Engineer: The site on this RNA-binding S4 domain-containing protein from Hyphomicrobiales mixes nonpolar strand residues with arginines and loops. How should a 91-residue minibinder cover the greasy parts while satisfying the polar ones?

Target: MAAARPEEASPDRARLDVWLWRARVVKTRALAARLAESGHVRVNGRRTTAPGRGVRTGDVLTIALESTVRVLRVADLGARRGPPSEARGLFVELGAAAPLN

Starting binder: EEEEEDEEEFVEIFKKFSKDNLKKFLENIFKQIIELVPENKKKEIIEKYEELRSILKSKSPISKEILRKIVSFIFLLAEIIAKAAEEEEEQ

Co-folded model of the target and the binder:
């Protein structure tokens, strides 16, 4: 009957490169950092080149990939790079990847 | 160094989309977001969306100017939605 403290393990923000990797937008942390550094990610409509830029739940990321654009609203910062089903829980896909029948 | 360079990267990718895919892309974003847009901005956002949707439904080829408008619209939406969400969290 110990009162369990809710563990506020997730920080207020996560690094952009870490979040992109947790969300499986890219396969590795290094690729995530390069994606951010090259200006291919906009946060809330504003360009960033800082892979350590903080992102928070509710932020909207617009991400230029090799042949597509993703628009993701951050739903959870996550704590690790888990399986794909966990990664899909970190964001809401607003743009292209949905089946468009 | 230039807004044009950043915007151009997105424009170049969208040039590879079909008109149908661009239309569906915008429609999906708009449908998911419109309820989150503050009332004082809804008219503006609806008007911008309808203009772009109308252009994408036409038979005309999509110019680079139109692609820039699409990109700018997406960036504007991202800003508005993030700001609305931030206000909810701070309540």
């Amino acid at each position: 009957m110990a009162a369990a403290r809710p563990e506020e393990a997730s920080p207020d923000r996560a690094r952009l490169d870490v979040w992109l990797w947790r969300a499986r937008v890219v396969k590795t942390r290094a690729l995530a950092a390069r994606l951010a550094e090259s200006g291919h990610v906009r946060v809330n409509g504003r360009r960033t080149t800082a892979p350590g830029r903080g992102v928070r739940t509710g932020d909207v990321l617009t991400i230029a990939l090799e042949s597509t654009v993703r628009v993701l609203r951050v739903a959870d910062l996550g704590a690790r790079r888990g399986p794909p089903s966990e990664a899909r829980g970190l964001f809401v896909e607003l743009g292209a990847a949905a089946p468009l029948n | 160094e230039e807004e044009e360079e950043d915007e151009e990267e997105f424009v170049e990718i969208f040039k590879k989309f079909s008109k149908d895919n661009l239309k569906k892309f915008l429609e999906n974003i708009f449908k998911q977001i419109i309820e989150l847009v503050p009332e004082n901005k809804k008219k503006e956002i609806i008007e911008k969306y309808e203009e772009l949707r109308s252009i994408l439904k036409s038979k005309s080829p999509i110019s680079k100017e139109i692609l820039r408008k699409i990109v700018s619209f997406i960036f504007l939406l991202a800003e508005i939605i993030a700001k609305a969400a931030e206000e909810e969290e701070e309540q």

Analyst: All structures and binding effects here are computed, not measured. Each variant is compared with the parent sequence, the best binder so far.

Engineer: With F to H at position 25 and I to K at position 29, does the binder become less sticky?

Analyst: Yes, far less, as predicted. In the parent, these helix 2 residues cover target V69, V71, L94 and G95. The variant has no reliable pose, plausibly because polar groups suit that greasy patch poorly.

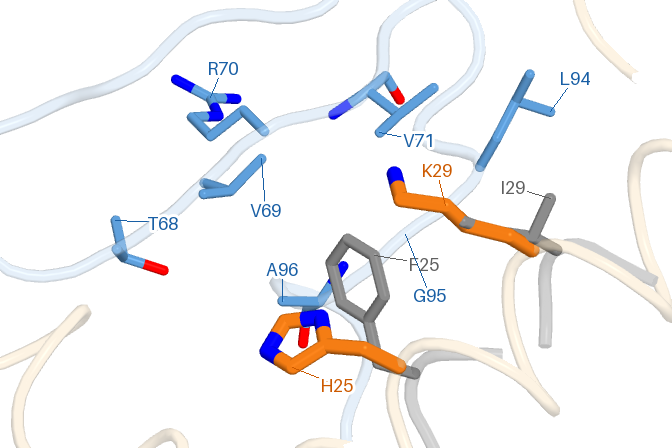
F to H at position 25 and I to K at position 29, overlaid on the parent pose near target V71 and L94, with old side chains gray, new ones orange and target residues blue. These views use one predicted model apiece and draw its polar contacts as dashes; a bond that most other predictions lack is treated as absent in the text.

Engineer: Claim: I to T at position 13 with F to H at position 14 makes a better binder. Agree?

Analyst: Disagree; predicted binding is far worse. Both helix 1 residues originally touch target V69, with binder I13 also reaching A64 and T68. No dependable pose emerges, perhaps because nonpolar cover is lost.

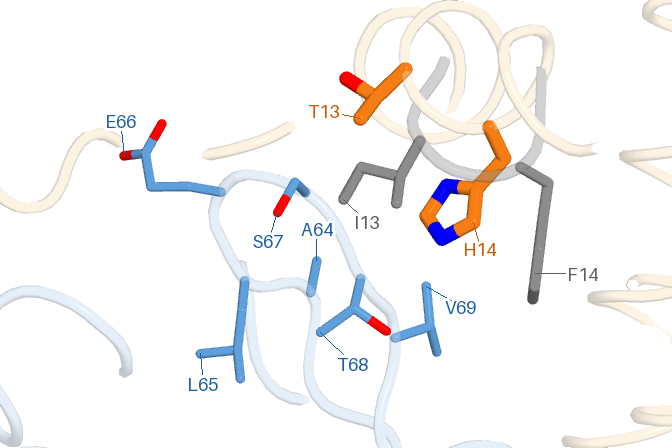
I to T at position 13 and F to H at position 14, overlaid on the parent pose near target A64 and V69.

Engineer: True or false: F to N at position 10 with F to V at position 75 favors binding.

Analyst: False; modelled binding falls sharply. Binder F10 spans target R42, T62, I63, A64 and V69, while F75, on helix 4, meets R42, G45 and T62. Without both rings, the pose is uncertain.

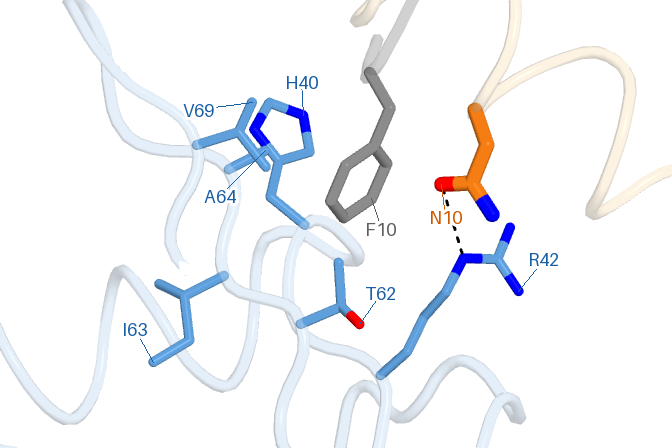
F to N at position 10, near target T62, I63 and A64.

Engineer: Take I to W at position 13, K to D at position 16 and A to L at position 85. Is affinity gained or lost?

Analyst: Much is lost in the prediction. Binder W13 touches target A64 and S67 but leaves V69, as does F10, suggesting crowding. Position 16 only grazes the target either way, and 85 stays against target G58.

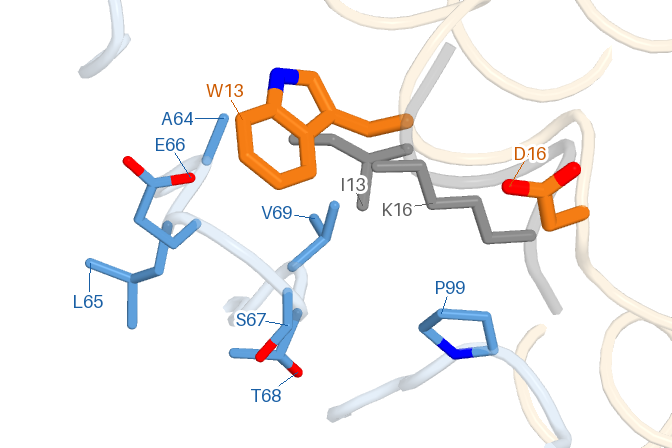
I to W at position 13 and K to D at position 16, near target A64, V69 and P99.

Engineer: Should I prioritize F to L at position 10 with K to R at position 24?

Analyst: No, predicted binding falls. Leucine keeps only target A64 from the ring's broad footprint. Position 24 has no lasting contact in either form, so the missing ring is the likelier cause.

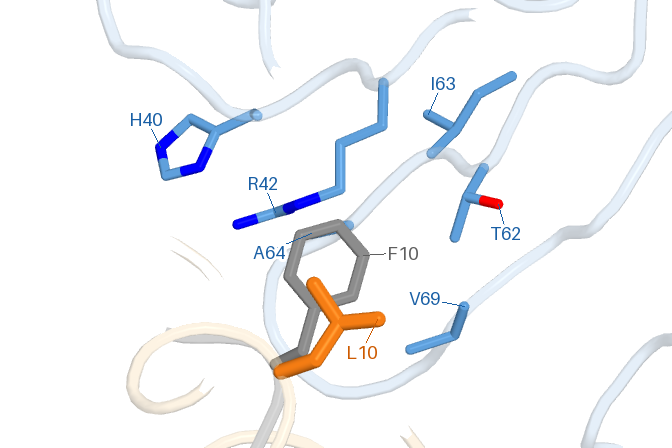
F to L at position 10, near target A64 and V69.

Engineer: Does F to T at position 10 alone make it less sticky?

Analyst: Yes, far less in the model. Threonine merely brushes target A64 and V69, and seems too short to replace the ring.

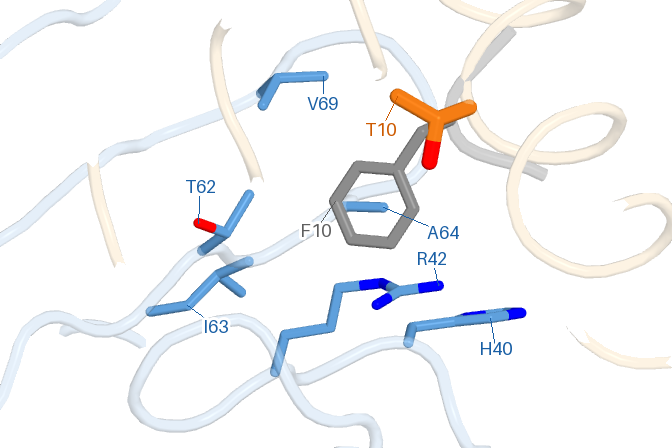
F to T at position 10, near target A64 and V69.

Engineer: Claim: F to Y at position 10 makes a better binder. Agree?

Analyst: Agree, it is predicted to bind better. Tyrosine keeps the packing against target T62 through A64 and V69, and adds hydrogen bonds to the backbone of H40 and T62. Its hydroxyl probably anchors the ring. This becomes the parent sequence.

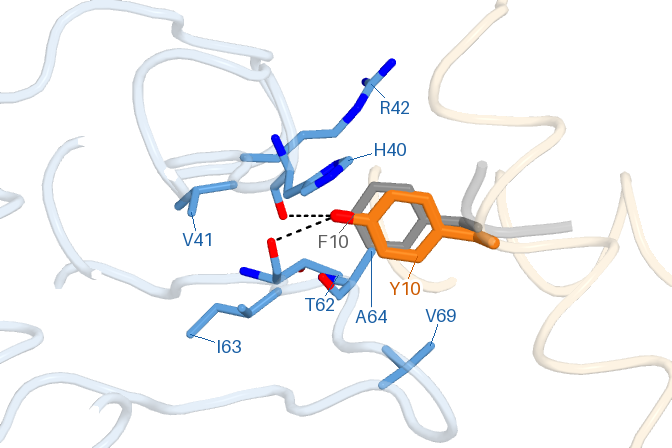
F to Y at position 10, near target H40 and T62.

Engineer: True or false: E to P at position 9 with F to A at position 75 favors binding.

Analyst: False; computed binding drops. Proline trades a hydrogen bond to target H40 for packing, and may strain helix 1. Alanine touches target G45 instead of R42 and T62, while binder I29 loses target L94. The changes' effects cannot be separated.

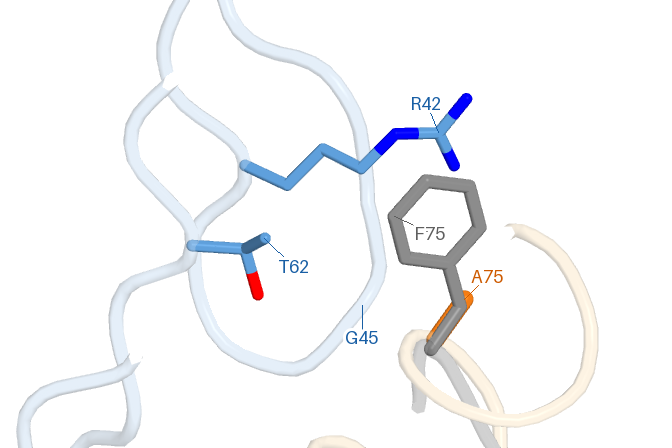
F to A at position 75, near target R42, G45 and T62.

Engineer: Does F to W at position 25 with F to Y at position 75 gain or lose affinity?

Analyst: It loses substantial predicted affinity. Binder Y75 adds a hydrogen bond to target R42, but W25 keeps V71 while losing V69 and G95. Binder I29 and Q32 also lose hydrogen bonds to target L94's backbone, so the larger ring may displace helix 2.

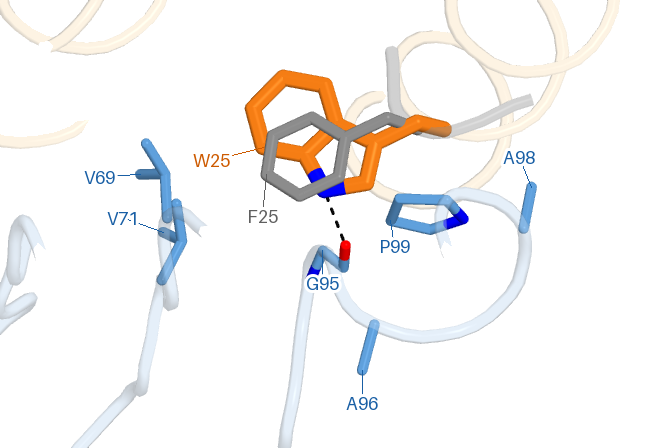
F to W at position 25, near target V69, V71 and G95.

Engineer: Should I prioritize D to E at position 6, Q to N at position 32 and F to A at position 75 together?

Analyst: No, modelled binding falls steeply. Position 6's salt bridge moves from target R42 to R47, and position 75 again leaves R42 and T62. The shorter N32 holds target L94's backbone but not E93's. Helix 2 packing also thins, and no single cause stands out.

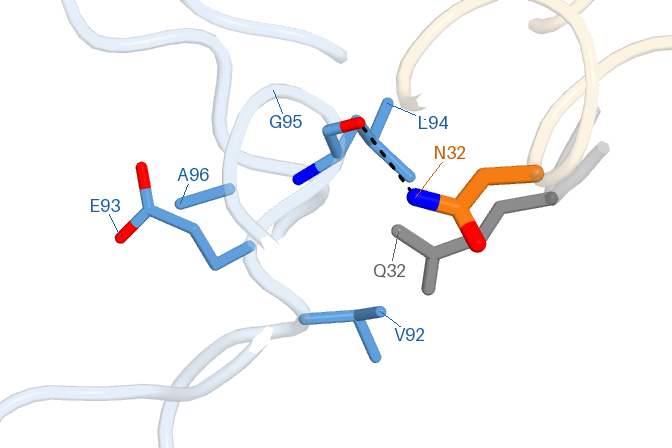
Q to N at position 32, near target E93 and L94.

Engineer: With E to A at position 9 and A to R at position 85, is it less sticky?

Analyst: No, it is predicted to be stickier. Alanine rests against target H40 in place of the hydrogen bond. Position 85, without a steady contact in the parent, now forms a salt bridge with target D59 and hydrogen bonds to the T57 and G58 backbone. That may outweigh repulsion from target R56, though either change could contribute. Both carry forward.

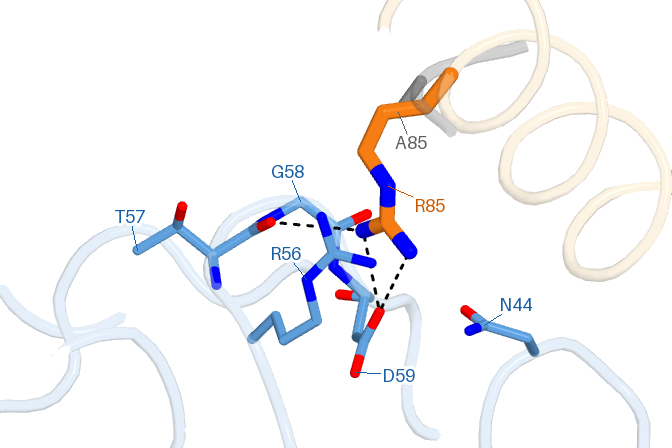
A to R at position 85, near target R56, T57, G58 and D59.

Engineer: Claim: I to V at position 13 makes a better binder. Agree?

Analyst: Disagree; computed binding is worse. Valine keeps target T68 and V69 and meets S67, but loses A64. The binder's N-terminal region also gives up contacts with target H40, R42 and R47. Isoleucine's extra carbon may help seat helix 1.

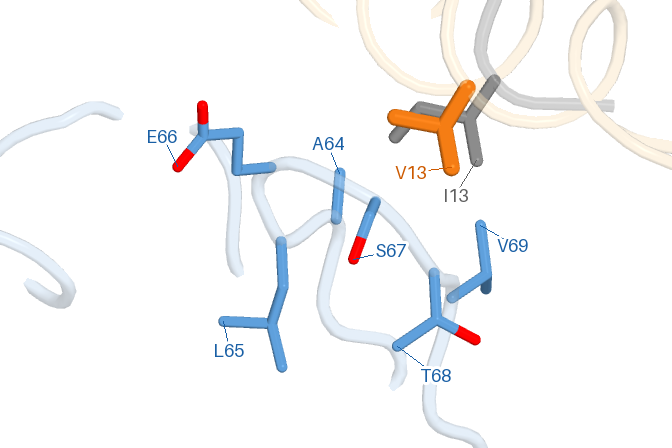
I to V at position 13, near target A64, T68 and V69.

Engineer: True or false: F to V at position 17, I to L at position 33 and F to A at position 75 together favor binding.

Analyst: True, as predicted. Binder loop residue 17 goes from grazing target T68 to lying against A97 and A98, while binder F14 and K16 gain target A97 and P99. L33 keeps target L94, and A75 swaps R42 and T62 for G45. Engaging the target's tail may explain the gain, and the ring at 75 is evidently dispensable here. All three join the parent sequence.

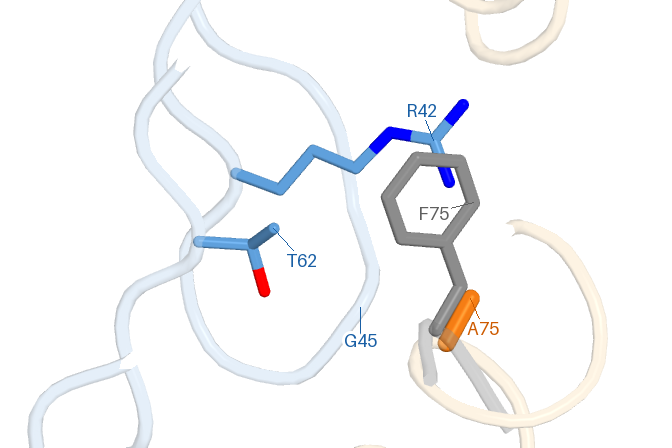
F to A at position 75, beside target R42, G45 and T62.

Engineer: Does E to D at position 7 gain or lose affinity?

Analyst: Neither; predicted affinity is about unchanged. A glancing contact with target R42 becomes a salt bridge, and binder D6 replaces E5 in pairing with target R47. The charges seem mostly to reshuffle, and the parent stays.

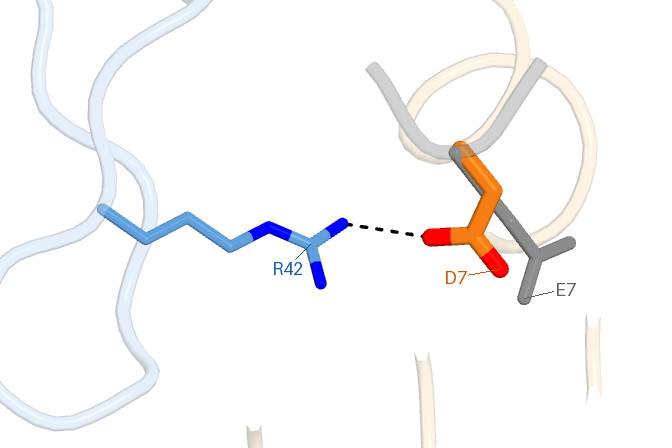
E to D at position 7, near target R42.

Engineer: Should I prioritize D to E at position 6 alone?

Analyst: No particular reason; modelled binding is similar. Either acid pairs with target R42 and touches R47. Glutamate adds contact with target H40, while binder E5 loses its salt bridge.

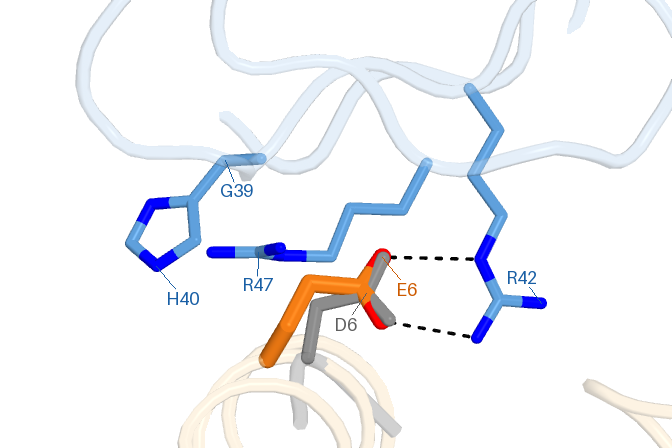
D to E at position 6, near target H40, R42 and R47.

Engineer: With F to Y at position 14, S to Q at position 18 and I to H at position 74, is it less sticky?

Analyst: Yes, much less in the prediction. Binder Y14 keeps target V69 and A97, and Q18 makes firmer contact with L100. H74 loses isoleucine's contact with target V71. Polar groups beside these valines may be costly, but no change is isolated.

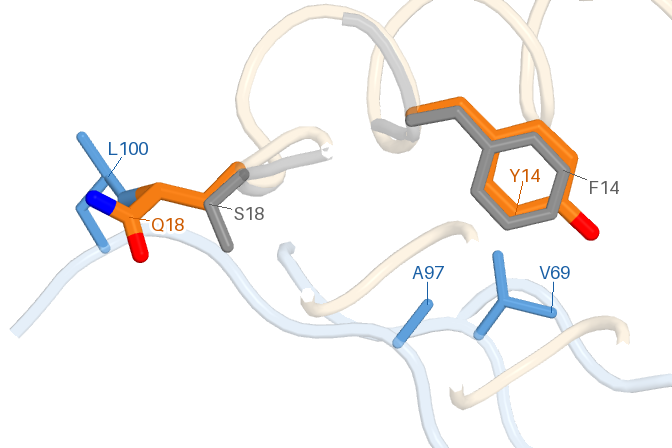
F to Y at position 14 and S to Q at position 18, near target V69, A97 and L100.

Engineer: Claim: E to Q at position 90 makes a better binder. Agree?

Analyst: Disagree; it is predicted to be about equal. Neither residue makes steady target contact at this end of helix 4.

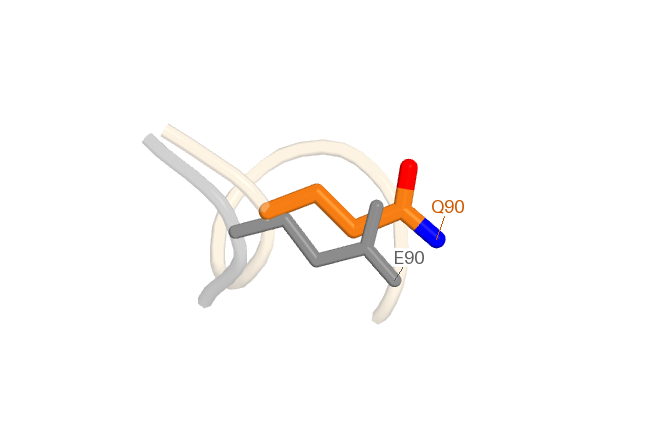
E to Q at position 90, with no target residue close enough to draw.

Engineer: True or false: Q to E at position 32 favors binding.

Analyst: False; computed binding barely moves. Glutamate still lies against target L94 but loses the hydrogen bond to its backbone. Binder N28 picks one up, perhaps compensating.

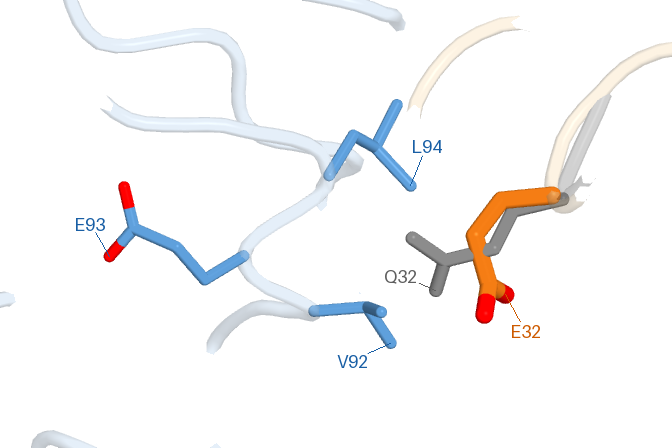
Q to E at position 32, near target E93 and L94.

Engineer: Which design is best overall?

Analyst: The current parent, predicted to bind far better than the start, with a confidently modelled interface. It carries A9, Y10, V17, L33, A75 and R85.

Final binder: EEEEEDEEAYVEIFKKVSKDNLKKFLENIFKQLIELVPENKKKEIIEKYEELRSILKSKSPISKEILRKIVSFIALLAEIIAKAREEEEEQ

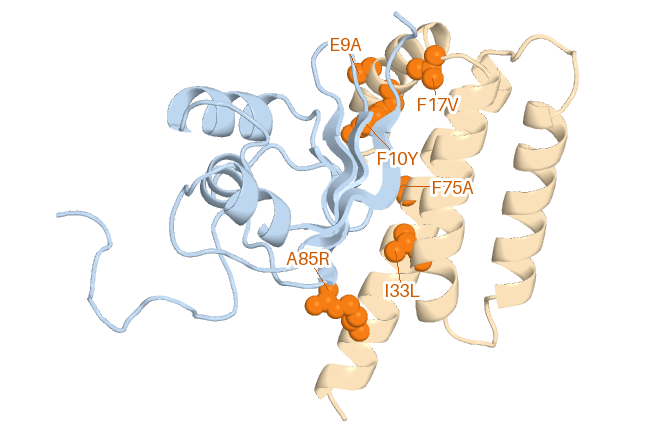
The final complex, with the target pale blue, the binder pale orange and side chains differing from the start as orange spheres.

Engineer: What does this target want from a binder?

Analyst: The predictions favor an aromatic ring at binder position 10, preferably tyrosine, which bonds to the target backbone, and isoleucine at 13 against target A64 and V69. They support keeping binder F14, F25, I29 and I74 nonpolar over target V69, V71 and L94, though that evidence comes from combined changes.

Around this core, they favor an acid at binder position 6 facing target R42, and R85 facing target D59, introduced alongside A9. V17 against the target's tail is favored together with L33 and A75. They argue against shrinking 10 or 13 and, less certainly, against tryptophan at 13 or 25, proline at 9, and polar side chains on the greasy patch.